The surface this binder covers is mostly helical: a stretch of aromatic and aliphatic side chains, edged with charged and polar ones, with the target's N-terminal segment lying alongside. The target is a lysozyme inhibitor LprI family protein from Aggregatibacter aphrophilus, or possibly one domain of it.

Target sequence: MIKYFEKYKVELNKSFKELVKVDENKLVIDSFKKSQILWNKFIIEDCKFMNSPMSLTQGEGYIIVYYECLEGHYNTRIKQINKMVDYIK

The design is an 88-residue minibinder that meets this surface mainly through its third helix.

Starting sequence: GREELIERLEEYAQEIIDKYGIKIDEEEVKKTIEELVDEFPSEGKAGYILMVYMALQLFLFEVELLQSVDEEKGDEDEEEKKKKKKKR

Predicted structure:
Amino acid sequence: MIKYFEKYKVELNKSFKELVKVDENKLVIDSFKKSQILWNKFIIEDCKFMNSPMSLTQGEGYIIVYYECLEGHYNTRIKQINKMVDYIK
Amino acid sequence: GREELIERLEEYAQEIIDKYGIKIDEEEVKKTIEELVDEFPSEGKAGYILMVYMALQLFLFEVELLQSVDEEKGDEDEEEKKKKKKKR
């Protein structure tokens, strides 16, 4: 389970490095770094929130909901960054 | 208990830190682990423990990402100088 995020880490890092290469404006890069910090905190809390109704059930469904929520956020963020890079190039 | 969970999370964090060459203060790692353990429900469900492991992992991945951006800025400056040399 935990090893699955390694794939998304690699893809996110690649996308972010490419963004930094194509955007030379330091103020824009610093703003994006702040966005990334907030994004990371947000997805942790968001997925805890989305898991809350499932925590009242029997079984391990709440773990799956939490994991899939985080996975979805990674996929969305990677796509957003890649589109931004493509637009600038 | 809480102390044992923190110790296991510290061991896990160290594995990730070593694997990716993450530069982070040990006190900051421990503080983050303690906050995560206290912020997640401690009702004895094994799944909440796994959620803490995931949150810790993603925190460290973010630290590594931001550090790699700072290194890229340095490389970017050097790359720009090389590109100018090619034009000449």

All structures and outcomes here are computed, not measured, with each effect drawn from a comparison of predicted interfaces. Each mutant is built on and judged against the reference, meaning the best design so far. Substitutions are always in the binder.

A55, in the third helix, rests against the target's I44. Does A55→K make a better or a worse binder? A far worse one, the prediction says. No reliable bound arrangement emerges, probably because a long, charged lysine fits poorly where a methyl group meets a hydrophobic side chain.

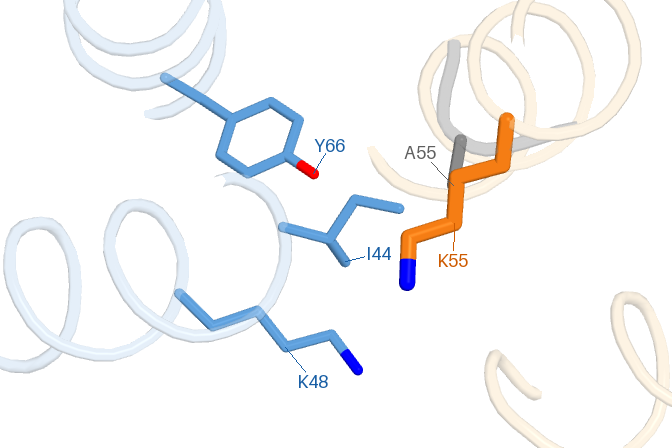
A55→K near target I44, K48 and Y66, with the old side chain gray, the new one orange and target residues blue. Dashes in these pictures mark polar contacts in a single prediction; some don't hold up in repeat predictions, and the text doesn't count them.

E62 lies against the target's Q36 and N40. True or false: E62→Q weakens binding? False; predicted binding barely shifts. Glutamine keeps both neighbors and hydrogen bonds to Q36, while the backbone of binder L58 loses its bond to N40. The negative charge seems dispensable here, but with no clear gain, the starting design remains the reference.

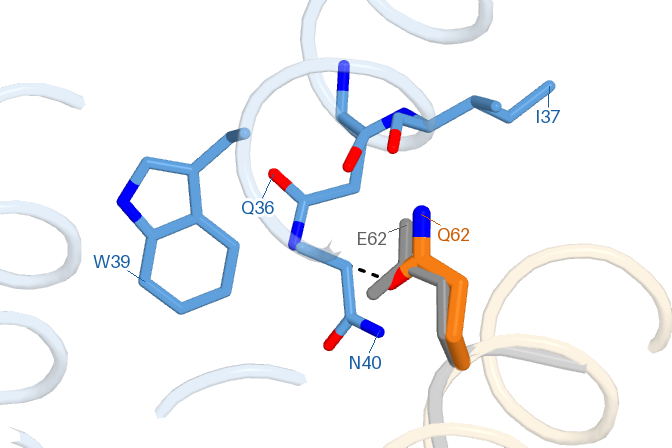
E62→Q beside target Q36, I37, W39 and N40.

F61 contacts the target's F5 and K9, and binder L66 contacts its K33 and I37. What do F61→D and L66→E together do to binding? They weaken it sharply in the prediction, leaving no trustworthy pose. Putting two carboxylates in place of hydrophobic packing is likely to be costly, though the blame cannot be divided between them.

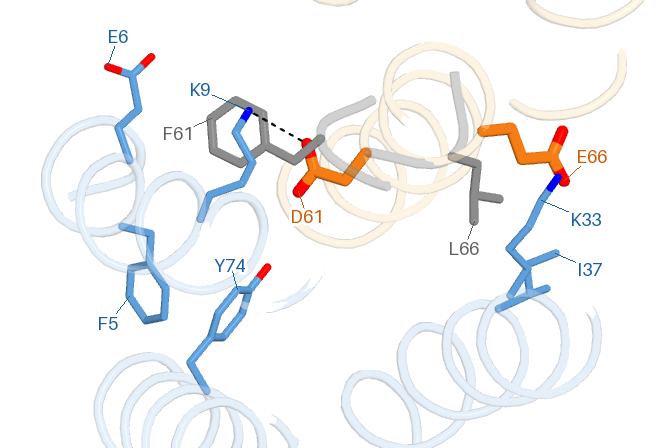
F61→D and L66→E, with target F5, K9, K33 and I37.

A46 grazes the target's Y62, while binder L65 nestles among its L12, N13, F16 and Q36. What is the effect of A46→S with L65→M? Negative, as modelled. Serine makes no lasting contact, and methionine keeps the old neighbors except Q36. Other contacts come and go, including the loss of binder E64's hydrogen bond to target N13. Leucine's branched shape may fit better, but neither substitution is tested alone.

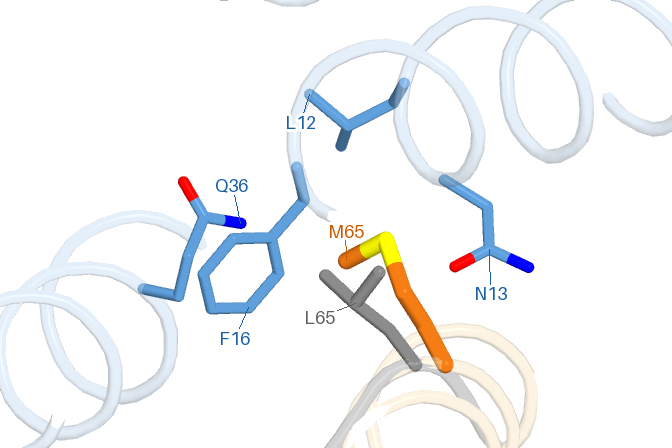
L65→M among target L12, N13, F16 and Q36.

Y53 has no consistent partner on the target, whereas binder L66 leans on target K33 and I37. Do Y53→L and L66→E make the binder less effective? Yes, it is predicted to bind less well. L53 only brushes target M1, and E66 hardly reaches K33 and I37. Glutamate forms no salt bridge with that lysine, so lost hydrophobic packing is a plausible cause, although Y53→L may contribute.

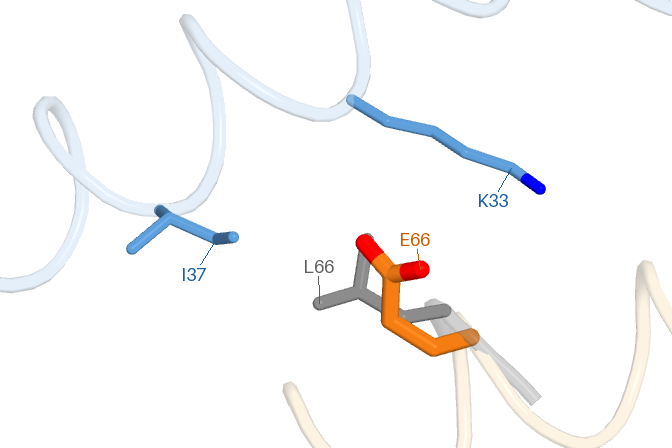
L66→E next to target K33 and I37.

Q57 touches the target's I2 and hydrogen bonds to its backbone, while binder K87 makes no stable contact. At a best estimate, do Q57→E and K87→L strengthen, weaken or preserve binding? They strengthen it, by this computed estimate, and both enter the reference.

E57 sits against target Y4 and hydrogen bonds to the backbone of K3, Y4 and F5. Exposed backbone NH groups just ahead of a helix are natural partners for a carboxylate. Binder E15, L50 and M54 also gain contacts with target M1, I63 and Y4, respectively. Since L87 stays off the interface, E57 is the likelier contributor, though the pairing cannot prove it.

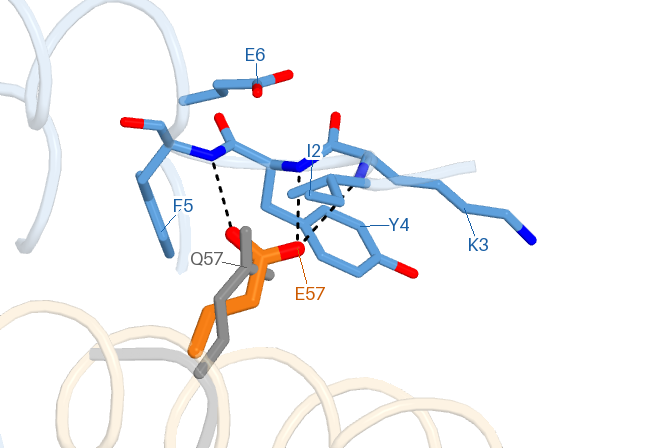
Q57→E alongside target I2, K3, Y4, F5 and E6.

In the new reference, F61 lies across the target's F5, E6 and K9. Is the binder better or worse with F61→Q? Much worse, according to the prediction, which cannot place it on the target with confidence. Losing the ring's broad packing surface may matter, but without a pose the cause stays uncertain.

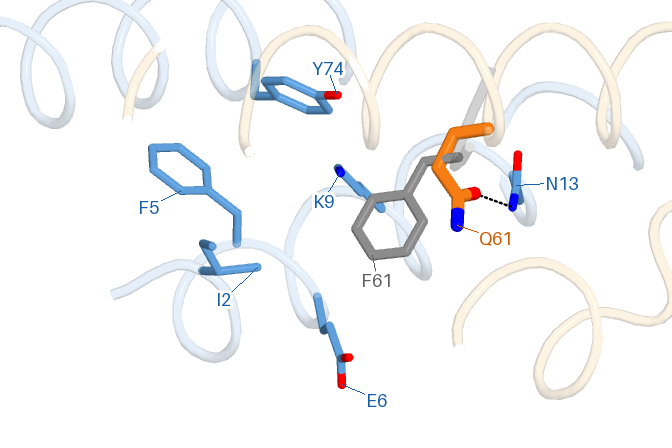
F61→Q, with target F5, E6, K9 and Y74 nearby.

E62 now touches the target's Q36 and N40 and hydrogen bonds to Q36 and the backbone of I37. True or false: E62→P gives a weaker binder? True, and the predicted loss is large, with no dependable complex. Proline lacks the backbone NH that a helix needs, so it probably distorts the main binding helix.

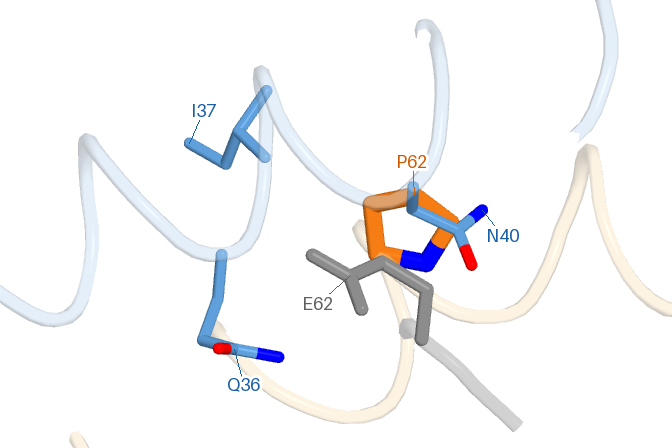
E62→P facing target Q36, I37 and N40.

F61 covers the target's F5, E6 and K9, and binder K73 forms a salt bridge with target D30 while sitting near the like-charged K33. What happens to binding with F61→N and K73→T? Nothing notable; predicted binding holds steady, and the reference is unchanged.

N61 keeps the K9 contact and hydrogen bonds to target Y74, while T73 just reaches target V20. So the ring at 61 is not indispensable. Asparagine may have the length and chemistry for a compensating bond that glutamine cannot manage, though T73 could also play a part.

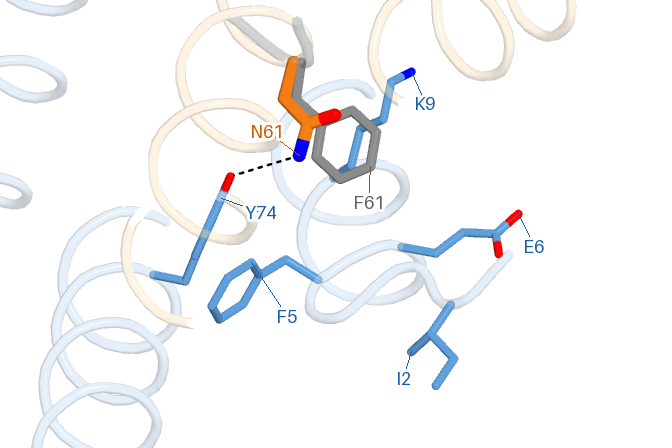
F61→N amid target F5, E6, K9 and Y74.

Y53 skims the target's Y4, and binder E64 makes a salt bridge with target K9 and a hydrogen bond to N13. What, is the effect of Y53→I plus E64→T? Negative, and strongly so in the prediction, which finds no convincing pose. Threonine is probably too short to replace glutamate's polar links, and both new residues are beta-branched, which helices tend to disfavor. Either or both could be responsible.

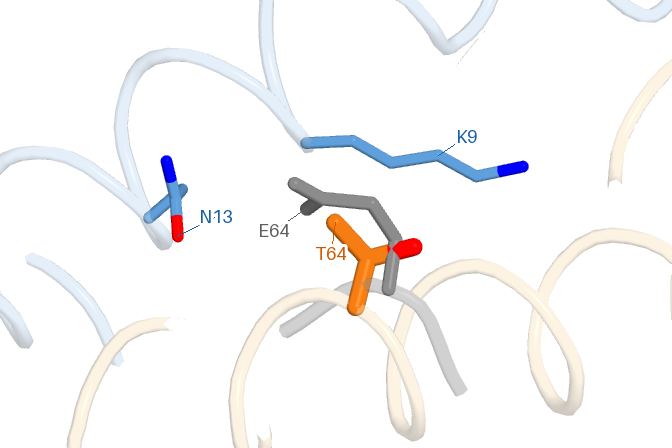
E64→T opposite target K9 and N13.

F61 meets the target's F5, E6 and K9, and its neighbor E62 engages target Q36, I37 and N40. Does combining F61→N with E62→A leave the binder less effective? Yes, its computed binding is weaker. N61 touches K9 without bonding to target Y74 this time, and A62 retains only N40. Because F61→N is tolerated alongside K73→T, suspicion falls on the alanine, or on trimming two adjacent side chains at once.

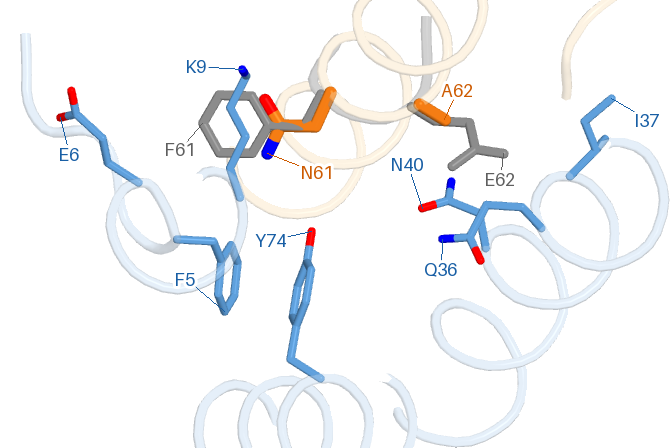
F61→N and E62→A, with target F5, K9, Q36, N40 and Y74.

E39, in the second helix, forms a salt bridge with the target's K48 but also sits near its negatively charged E45. Would you estimate that E39→W strengthens, weakens or preserves binding? It weakens it, by the model's estimate. Tryptophan lies against K48, but that packing and the relief from repulsion apparently do not repay the lost salt bridge.

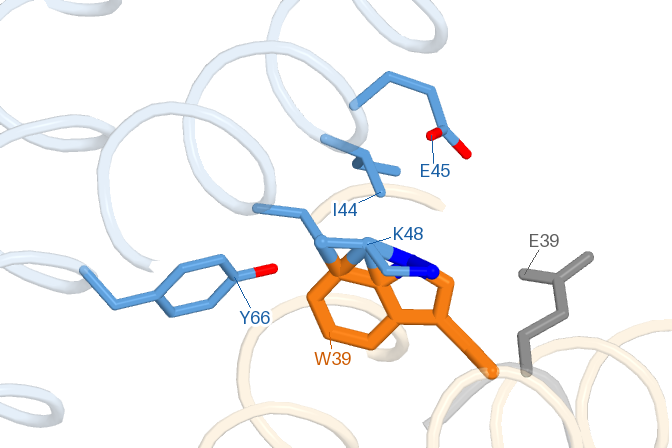
E39→W near target I44, E45, K48 and Y66.

R88, at the binder's C-terminus, has no regular contact with the target. Does R88→Q yield a better binder or a worse one? Neither; it is predicted to stay comparable, and it is not kept. Glutamine finds no partner either, as one might expect of a chain end away from the interface.

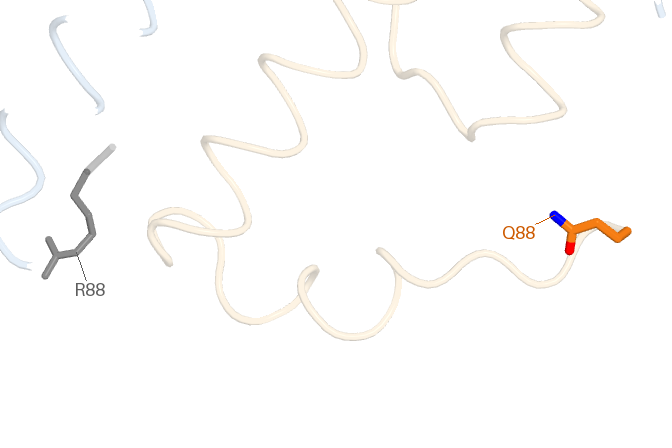
R88→Q, with the old binder overlaid on the new pose and no target residue close enough to draw.

Y20, in the first helix, rests on the target's E6 and K9 and hydrogen bonds to E6. True or false: Y20→F makes binding weaker? False; modelled binding hardly moves. Phenylalanine gives up the hydrogen bond but keeps both packing contacts, which suggests the hydroxyl adds little. The reference keeps its tyrosine.

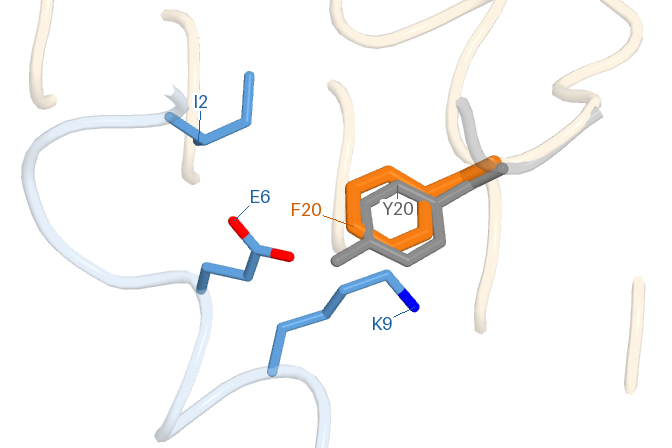
Y20→F beside target I2, E6 and K9.

L58 sits in a pocket formed by the target's F5, I43, I44, L70 and Y74, with its backbone hydrogen bonded to target N40. What does L58→V do to binding? It strengthens predicted binding, and this mutant becomes the reference.

Valine touches the same residues and keeps the backbone bond, while binder E62 loses its bond to the backbone of target I37. The contacts therefore do not explain the gain. Perhaps the smaller side chain settles into the pocket with less strain.

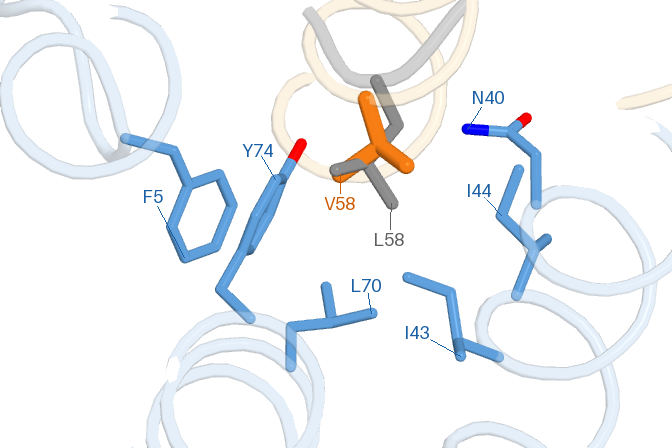
L58→V among target F5, N40, I43, I44, L70 and Y74.

K73 lies against the target's I29 and pairs with its D30. How does K73→T alone affect binding? The predicted effect is neutral, so lysine stays. Threonine trades those partners for target V20, suggesting that this peripheral salt bridge is either worth little or easily compensated.

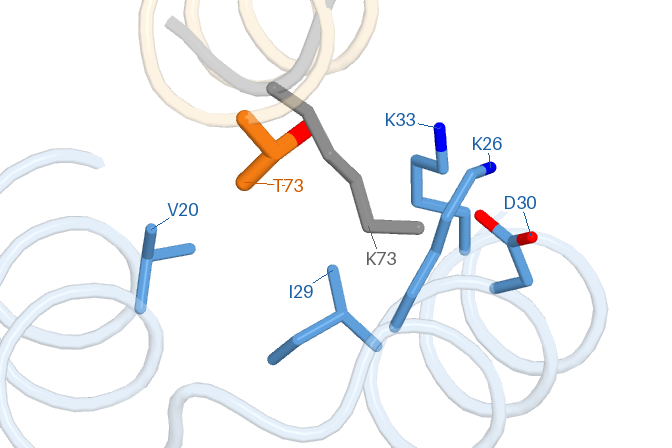
K73→T, with target V20, K26, I29, D30 and K33.

E57 contacts the target's K3 and Y4 and hydrogen bonds to the backbone of Y4 and F5. Does E57→R render the binder less effective? Yes, far less, in the prediction. Arginine only grazes target I2 and F5, the backbone bonds vanish, and binder M54 loses touch with Y4. Arginine's side chain donates hydrogen bonds, so it presumably cannot serve a site that calls for an acceptor.

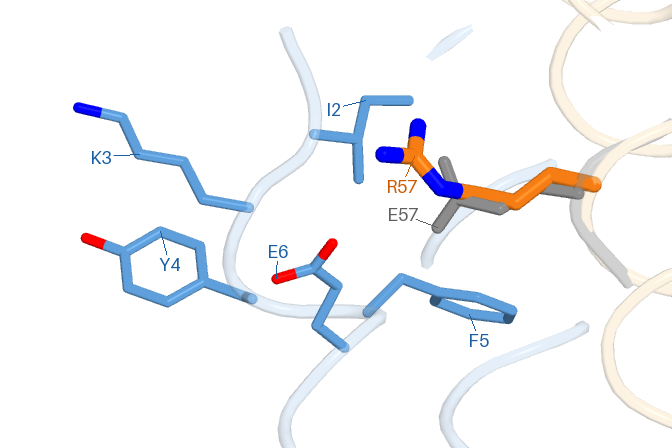
E57→R by target I2, K3, Y4, F5 and E6.

D77 forms a salt bridge with the target's K26. What is your best estimate for D77→E: stronger, weaker or preserved binding? Preserved, by this calculation, and the substitution is not carried forward. Glutamate makes no persistent contact, so this outlying charge pair appears to contribute little.

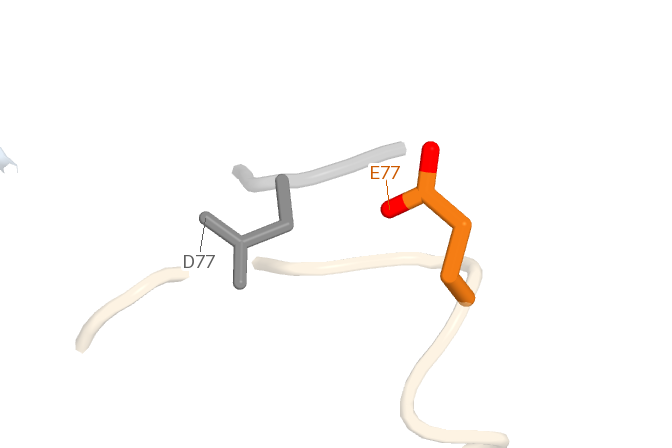
D77→E, with the old binder superimposed on the new pose and no target residue near enough to show.

E57 holds the backbone of the target's Y4 and F5 while touching K3 and Y4. Does E57→W turn this into a better or a worse binder? A far worse one, as predicted. Tryptophan presses against target F5 and E6 but makes none of the backbone bonds. Binder K19 loses its salt bridge to E6, and binder Y20 and M54 lose target K9 and Y4, respectively. Bulk seems a poor replacement for a well-placed acceptor, and it may displace its neighbors.

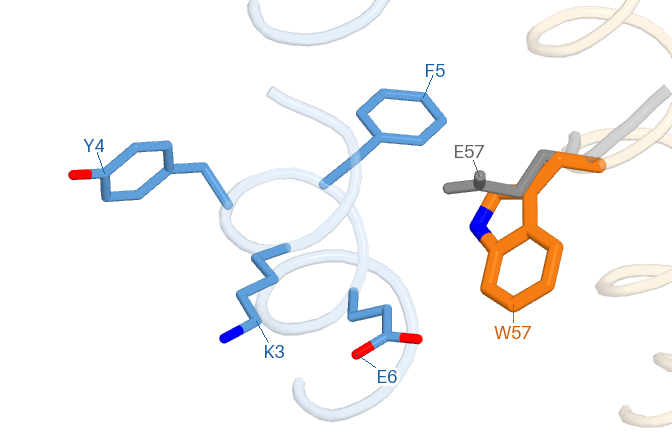
E57→W next to target K3, Y4, F5 and E6.

The best design overall carries Q57→E, L58→V and K87→L. It is predicted to bind better than the start, with a confidently modelled interface.

Final sequence: GREELIERLEEYAQEIIDKYGIKIDEEEVKKTIEELVDEFPSEGKAGYILMVYMALEVFLFEVELLQSVDEEKGDEDEEEKKKKKKLR

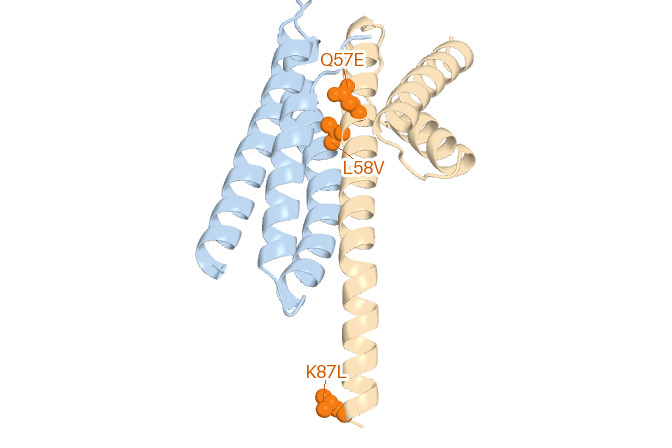
The final complex, with the target pale blue, the binder pale orange and the side chains that differ from the start as orange spheres.

The predictions favor a binder that lays an unbroken helix along this target's hydrophobic stretch. At its center they prefer a small residue at 55, against target I44, and a compact hydrophobic one at 58, where valine beats leucine. Binder M51 and M54 cover nearby target tyrosines, though neither is varied. Leucines at 65 and 66 look worth keeping, on the evidence of paired substitutions only. Phenylalanine is the safest choice at 61, although asparagine is tolerated in a mutant where it bonds to target Y74.

Among polar positions, the predictions favor a hydrogen bond acceptor at 57, apparently best a glutamate, facing the target's N-terminal backbone. They also favor glutamate at 39 beside target K48, glutamate or glutamine at 62 beside target Q36 and, less certainly, glutamate at 64 for target K9 and N13. The binder's Y20 hydroxyl and positions 73, 77 and 88 tolerate the changes tried. The predictions argue against lysine at 55, arginine or tryptophan at 57, glutamine at 61, proline at 62, tryptophan at 39 and, probably, acidic side chains in place of the hydrophobic ones at 61 and 66.